Editing a minibinder against a Weissella DNA helicase

The target is a DNA helicase from Weissella, possibly a single domain of it.

Target sequence: MQLTQTYRSTQQITDYSKAILINGAQIDAFEREGDKPVVKILPSQDKMVEATLMQLVANDEADETTAIITKTLADAEVAYEALRERADVTIIRTENQRLVPGTIIVPAYLAKGLEFDAVIMWDASEGVYHGDDERQLVYTIASRAMHQLTVLAVTSLTPLLAEVDERLYEKG

Starting minibinder: NPHRLRRLFRFFFNILAGLIRDGDYREAYEFLINFIEKLRRKAEEFDDEEYEEYRDDYEELQRLAEELEEIARRQ

Predicted complex (target, then binder):
């Protein structure tokens, strides 16, 4: 239920997610303080993988989950191959797979309606997310995070996020 | 859970070693400082016996931070 997800996110994640949508959908949030989303623009995929691994260390908490959310299943397979020998990650390929604590890699369409303690938005790059018709998709990914949101892009950030007010996130 | 913490240390050191190998000393230092702070927060929830069980690793991280800080200062 999407209202439940909004009520569980911090004020900072809620404000960032709302800013993605044009004409501001009215999304109610409880006032709960947390860290601002962090946005990092890396020079290469290898550096994005490194940033992901560093964030997994930072996110490591007992009984908590981190979701590395990709645009497509094909993107999830790329992320899995890049990470599987360096981190304990589980890729989600179908809606019938059980979610377990730890780190999962999941395409956006399988993450809809779920909530995670932390989210890493994988490859939020201009070449990946670029059409105005993808605003709702980007919002859906960002709003899956309850406590921590990290946005990683290679070379340049998608226009859909680049226009968000700089006061709503931290540059990493 | 000592097995979980041991796995976290191994994971952390593998990443840190890579940063150092690549010459990314400022990033390595910041990564290490953030990890030390994370451990300090976890230790506040442990009793004295639990904290002492992991003391060796914590002291090693502090020594590494001093070394990386010196290297980063030399640039």
């Amino acid at each position: 239920m999407q209202l439940t997800q909004t009520y569980r996110s911090t004020q900072q994640i809620t404000d960032y997610s709302k800013a993605i949508l044009i004409n501001g959908a009215q999304i109610d949030a409880f006032e709960r303080e947390g860290d601002k989303p962090v946005v990092k623009i890396l020079p290469s995929q290898d550096k994005m993988v490194e940033a992901t691994l560093m964030q997994l260390v930072a996110n490591d908490e007992a009984d908590e989950t981190t979701a590395i959310i990709t645009k497509t299943l094909a993107d999830a397979e790329v992320a899995y191959e890049a990470l599987r020998e360096r981190a304990d990650v589980t890729i989600i390929r179908t809606e019938n797979q059980r979610l377990v604590p730890g780190t999962i890699i999941v395409p956006a369409y399988l993450a809809k309606g779920l909530e995670f303690d932390a989210v890493i938005m994988w490859d939020a790059s201009e070449g990946v997310y670029h059409g105005d018709d993808e605003r709702q998709l980007v919002y859906t990914i960002a709003s899956r995070a309850m406590h921590q949101l990290t946005v990683l892009a290679v070379t340049s950030l998608t226009p859909l996020l680049a226009e968000v007010d700089e006061r709503l996130y931290e540059k990493g | 859970n000592p097995h979980r913490l041991r796995r976290l240390f191994r994971f952390f050191f593998n990443i840190l070693a890579g940063l150092i190998r690549d010459g990314d000393y400022r990033e390595a230092y910041e990564f290490l400082i953030n990890f030390i702070e994370k451990l300090r927060r976890k230790a506040e929830e442990f009793d004295d016996e639990e904290y002492e069980e992991y003391r060796d690793d914590y002291e090693e991280l502090q020594r590494l931070a001093e070394e990386l800080e010196e290297i980063a200062r030399r640039q």

Every structure and every effect on binding described here is a computational prediction rather than a measurement.

The first variant is I15L, and its reference is the starting design. Ile15, in the binder's first helix, rests against the target's Leu53. The predicted verdict is an impaired binder. Leucine keeps Leu53 and also reaches Met54, while the binder's Leu19 and Glu27 are no longer close to the target's Glu50. The two side chains are the same size but branch at different points, so the likely cause is a change of shape that disturbs the surrounding fit. The edit is dropped.

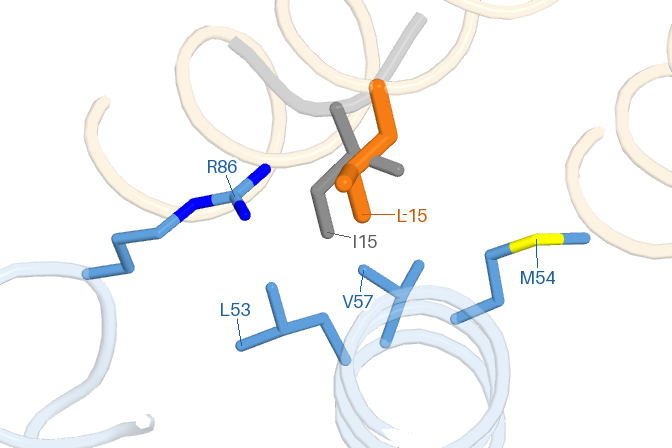
I15L near the target's Leu53, Met54, Val57 and Arg86, with the old side chain gray, the new one orange and target residues blue. Only one of the repeated predictions is pictured each time, with dashes for its possible hydrogen bonds; a bond that most other predictions lack is treated as absent in the text.

One turn along the same helix comes L19F. In the reference, Leu19 lies against the target's Glu50 and Met54. With this edit present, the binder's hold is expected to loosen greatly. The variant has no reliable placement on the target, so its contacts cannot be read. Phenylalanine is hydrophobic like leucine, but its rigid ring may need more room than this spot offers. Leu19 stays.

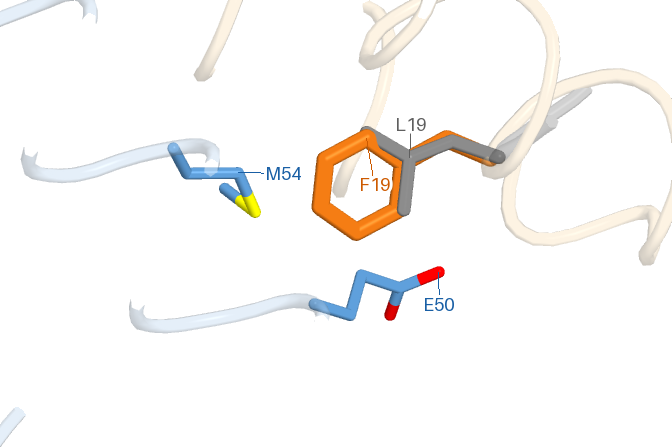
L19F overlaid on the reference pose, with the target's Glu50 and Met54.

L8R changes a first-helix leucine that touches the target's Val57 and Asp60. The computed outcome is a strongly destabilized complex, with no dependable binding arrangement. Arginine might seem a natural partner for Asp60, but it also brings a long, charged side chain next to Val57. Losing nonpolar cover there probably costs more than any charge pairing could repay, and the reference is unchanged.

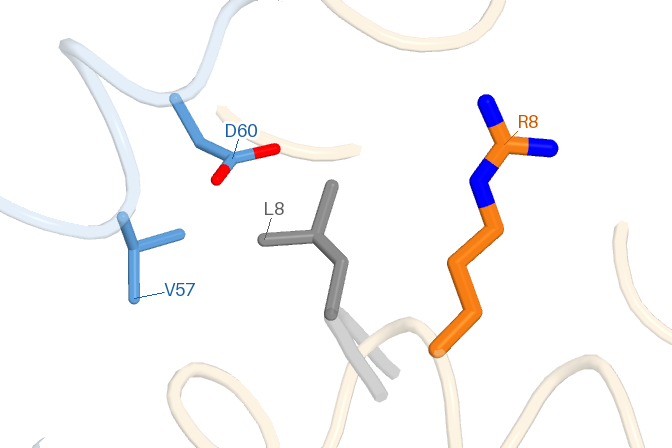
L8R overlaid on the reference pose, with the target's Val57 and Asp60.

F11T replaces a first-helix ring that spreads across the target's Leu53, Leu56, Val57 and Ala87. The prediction is weaker binding. Of those partners, threonine keeps only Val57. It adds a hydrogen bond to the target backbone at Arg86, and the binder's Lys42 gains one to the backbone at Asp60. These polar contacts apparently do not make up for the hydrophobic surface left uncovered, so Phe11 is retained.

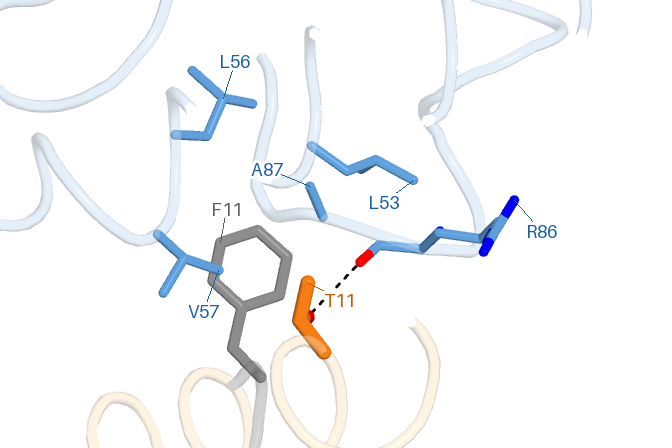
F11T with the target's Leu53, Leu56, Val57, Arg86 and Ala87.

L19W returns to the binder leucine beside the target's Glu50 and Met54. The verdict is a severely impaired binder, as modelled, and no trustworthy complex emerges. Tryptophan is larger still than phenylalanine, and the two results together suggest that this position has little room for an aromatic ring. The edit is set aside.

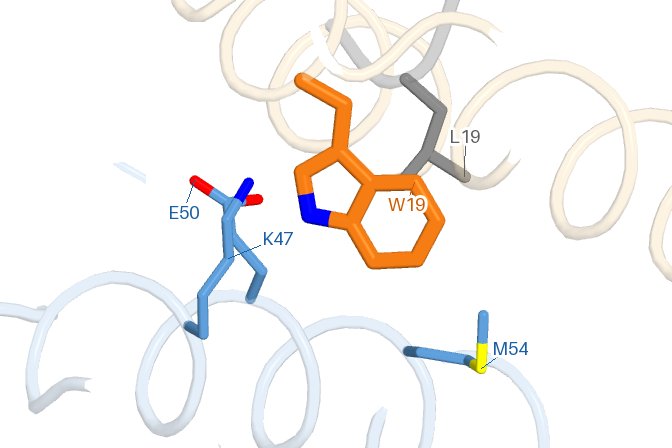
L19W with the target's Lys47, Glu50 and Met54.

In F12W, the residue replaced is a first-helix phenylalanine that leans on the target's Val57. With tryptophan in its place, the hold on the target is predicted to weaken sharply, and the binder's position becomes uncertain. The binder's Leu8, Phe11, Phe31 and Phe35 also gather around Val57 in the reference, so a double ring may crowd an already full cluster. Phe12 remains.

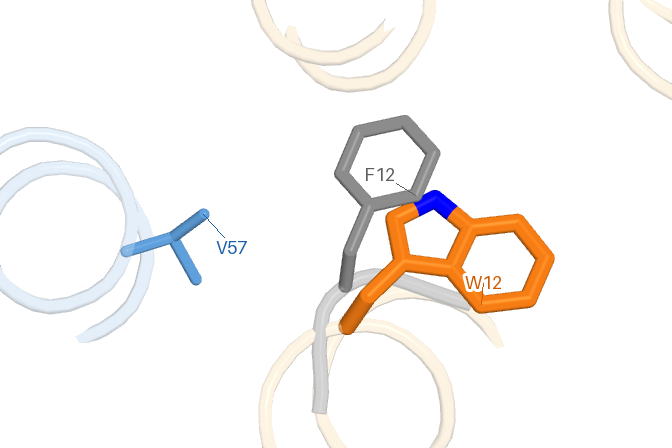
F12W with the target's Val57.

D24E sits in the loop between the binder's first and second helices. Asp24 forms a salt bridge with the target's Lys47, but it also lies near the negatively charged Glu50. This edit is computed to stabilize the complex. Glu24 keeps the salt bridge and is no longer close to Glu50. Its extra methylene group plausibly lets the carboxylate reach the lysine while avoiding the like charge. The D24E variant becomes the reference.

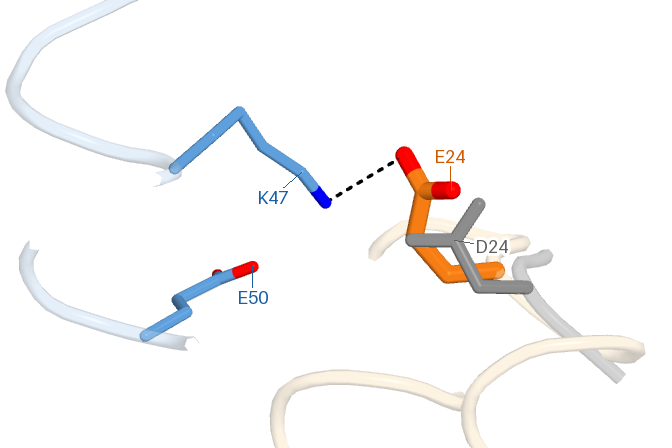
D24E with the target's Lys47 and Glu50.

F11L, made on this new reference, revisits the ring that covers the target's Leu53, Leu56, Val57 and Ala87. Predicted binding is essentially unaltered. Leucine holds Leu53 and Val57 but gives up Leu56 and Ala87. Elsewhere, the binder's Leu8 gains contact with Val57, Ile15 reaches Met54 and Asn14 hydrogen-bonds to Arg86, while Phe12 loses Val57. Set beside threonine, this suggests that position 11 needs a fairly large hydrophobic group, though not necessarily a ring. With no clear gain, the edit is not carried forward.

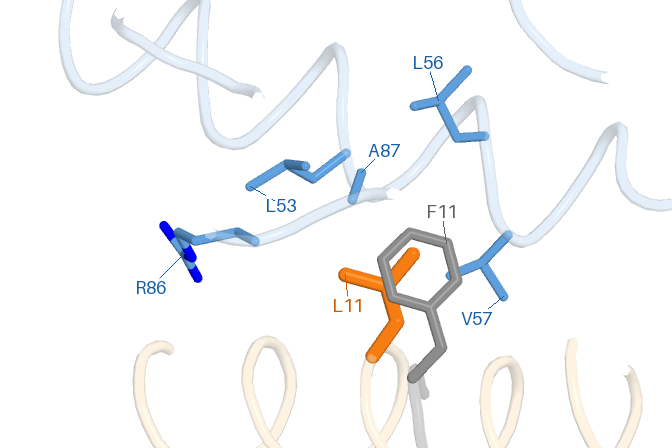
F11L with the target's Leu53, Leu56, Val57, Arg86 and Ala87.

N14S alters a first-helix asparagine that makes no consistent contact with the target in the reference. The computed verdict is an equivalent binder. Serine has no lasting partner either, so exchanging one small polar side chain for another here seems to matter little. The reference keeps Asn14.

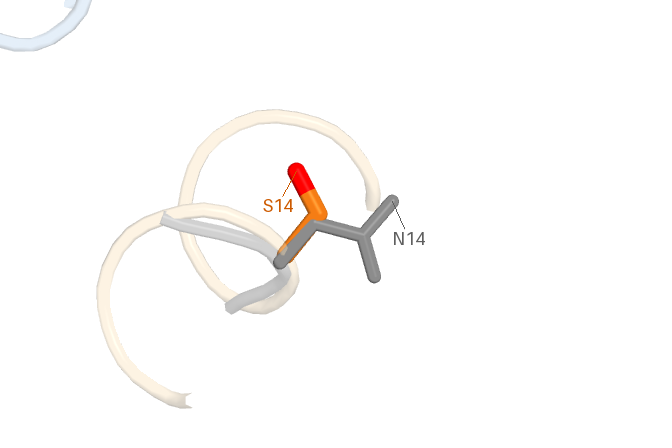
N14S, with no target residue near enough to be drawn.

K38Y lies in the binder's second helix. Lys38 rests against the target's Ala58 and Asp60, hydrogen-bonds to the backbone of both, and forms a salt bridge with Glu61. With tyrosine here, the binder's grip is expected to loosen drastically, and no convincing bound arrangement is found. Lysine's flexible chain and charged tip suit the backbone oxygens and acidic side chains where this target helix runs into a loop. A stiff, neutral ring probably cannot do the same work, and Lys38 is kept.

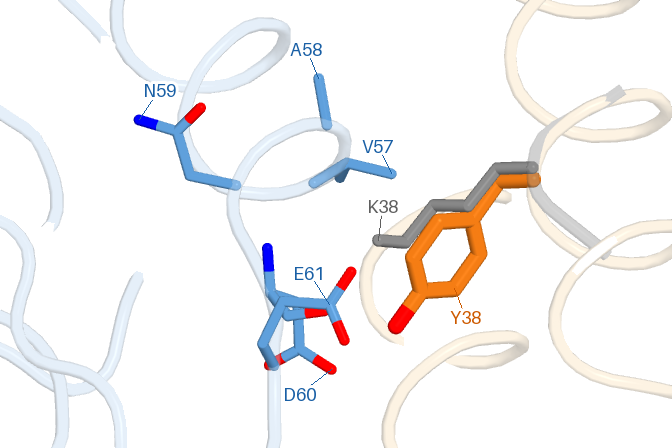
K38Y overlaid on the reference pose, with the target's Val57, Ala58, Asn59, Asp60 and Glu61.

I15A shortens the binder isoleucine that meets the target's Leu53. The modelled outcome is a greatly destabilized complex, too uncertain for contacts to be assigned. Alanine's lone methyl group would probably leave a gap against Leu53. Since leucine also fares worse here, although less severely, both the bulk and the shape of isoleucine seem to count. The edit is discarded.

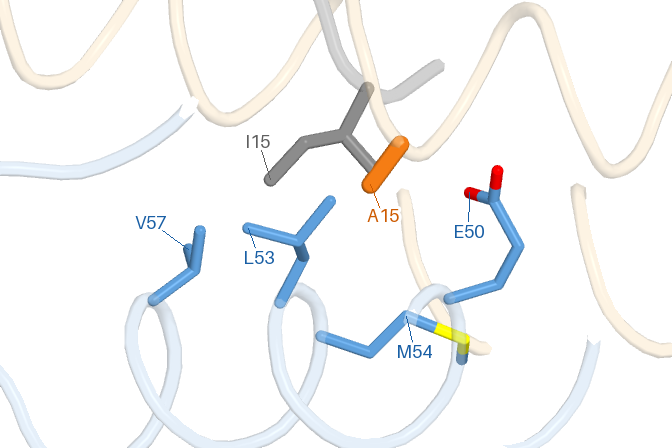
I15A with the target's Glu50, Leu53, Met54 and Val57.

R10E reverses the charge of a first-helix residue that has no persistent contact with the target. The prediction is improved binding. Glu10 has no regular target partner either, and the only contact gained is between the binder's Leu8 and the target's Val57. The contacts do not really explain the result. One possibility is that glutamate eases repulsion in a helix rich in arginines, including Arg6 and Arg7, and so steadies it. The reference now carries R10E/D24E.

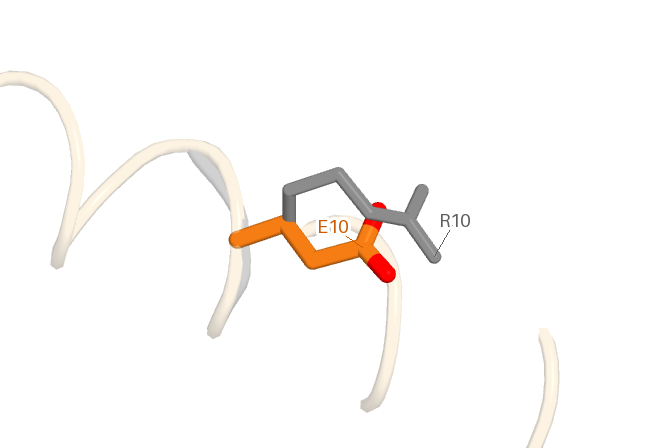
R10E, with no target residue within drawing range.

K42Q removes the charge from a second-helix lysine that forms a salt bridge with the target's Glu61. The predicted verdict is a binder on a par with the reference. Glutamine hydrogen-bonds to Glu61 and to the backbone at Asp60. These bonds appear to compensate for the salt bridge, so a neutral polar group can serve here. The reference nevertheless keeps Lys42, as the edit brings no clear advantage.

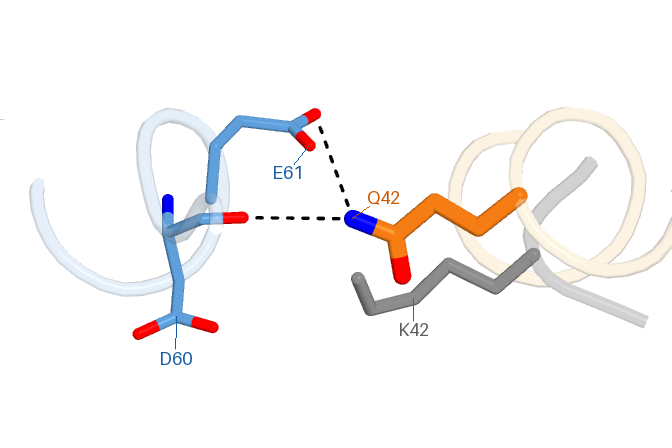
K42Q with the target's Asp60 and Glu61.

R4E lies near the start of the binder's first helix. Arg4 forms a salt bridge with the target's Asp60, hydrogen-bonds to the backbone at Glu61, and lies along Glu61 and Ala62. With this edit, the hold on the target is expected to loosen. Glu4 only grazes Ala62, and the binder's Leu8 loses contact with Val57. Unlike position 10, position 4 faces an acidic target loop, so the same charge reversal probably turns attraction into repulsion. Arg4 stays.

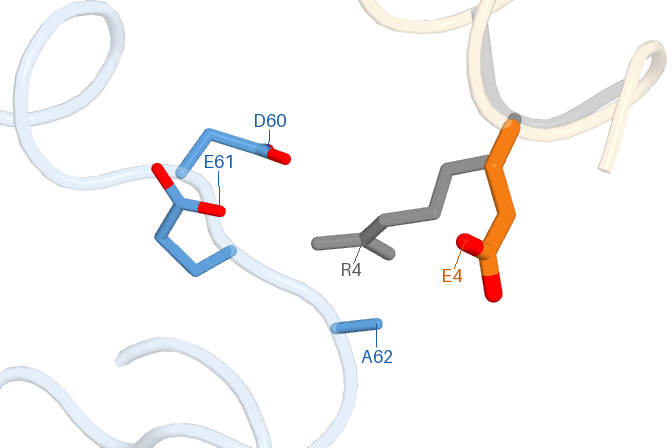
R4E with the target's Asp60, Glu61 and Ala62.

L19D places an acid at binder position 19, where the leucine of the current reference only brushes the target's Glu50 and Met54. The computed outcome is a heavily destabilized complex, without a credible placement for the binder. Aspartate would bring negative charge close to Glu50 and remove a nonpolar neighbor of Met54. Given that both aromatic replacements also fare badly, the position seems to call for a medium-sized hydrophobic side chain, which may support the binder's own fold as well. The edit is not adopted.

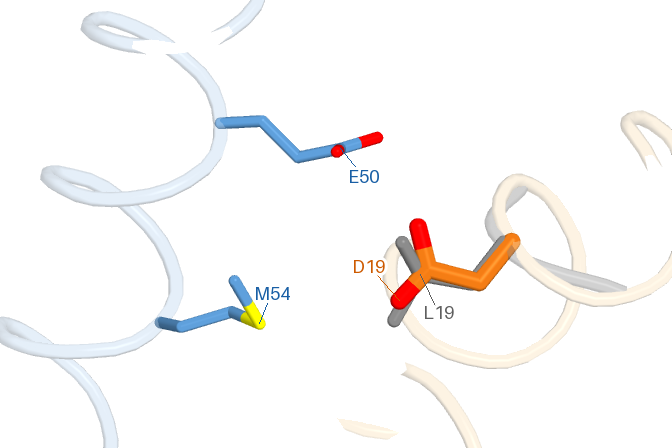
L19D overlaid on the reference pose, with the target's Glu50 and Met54.

F31K changes a second-helix phenylalanine that sits against the target's Met54 and Val57. Predicted binding is much weaker, and the variant has no well-defined position on the target. Lysine would put a charge on a nonpolar patch and remove a broad ring from the hydrophobic cluster, either of which could account for the loss. Phe31 is retained.

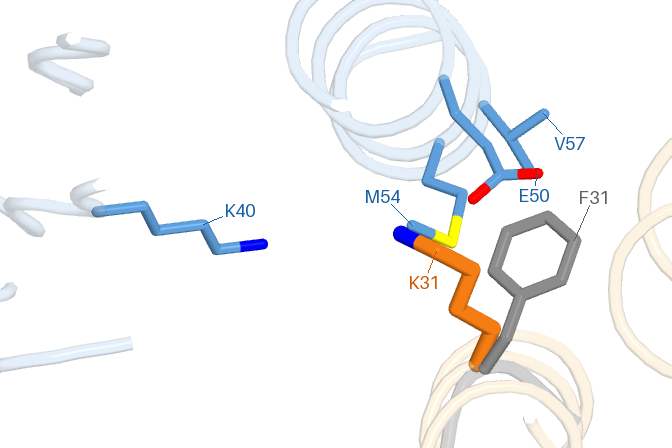
F31K overlaid on the reference pose, with the target's Lys40, Glu50, Met54 and Val57.

The best design overall is R10E/D24E. It is predicted to bind better than the starting design, and its interface is modelled with confidence.

Final minibinder: NPHRLRRLFEFFFNILAGLIRDGEYREAYEFLINFIEKLRRKAEEFDDEEYEEYRDDYEELQRLAEELEEIARRQ

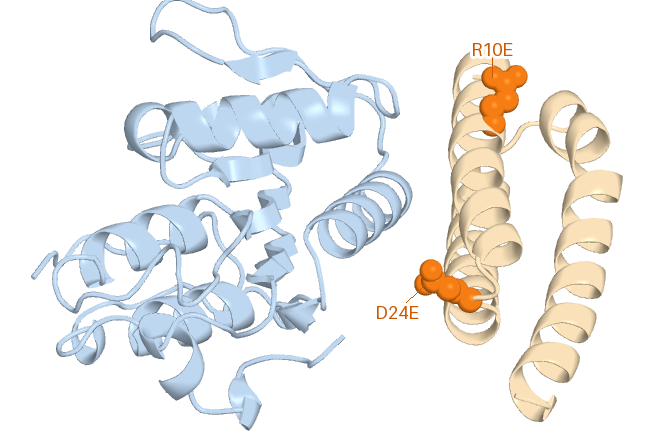
The whole final complex, with the target pale blue, the binder pale orange and the side chains changed by R10E/D24E as orange spheres.

The predictions favor a closely fitted hydrophobic center over the target helix that carries Leu53, Met54, Leu56 and Val57. The binder supplies it through Leu8, Phe11, Phe12 and Ile15 on its first helix and Phe31 and Phe35 on its second, although Phe35 is untested. Position 11 accepts phenylalanine or leucine, position 15 prefers isoleucine, and position 19 does best as leucine despite its light contact with the target.

Around this center, the predictions favor complementary charges. The target's Asp60 and Glu61 loop is best met by arginine at binder position 4 and lysine at 38, with either lysine or glutamine at 42. At the other end, the target's Lys47 pairs with the binder's Glu24, which stays clear of Glu50, and in the final design also with Glu27. Away from the contact surface, glutamate is favored over arginine at position 10 for reasons that remain unclear, and position 14 takes serine as readily as asparagine.

The changes to avoid, on these predictions, are charges at hydrophobic positions 8, 19 and 31, small side chains at 11 and 15, bulkier rings at 12 and 19, an aromatic in place of Lys38, and an acid at position 4 facing the target's acidic loop.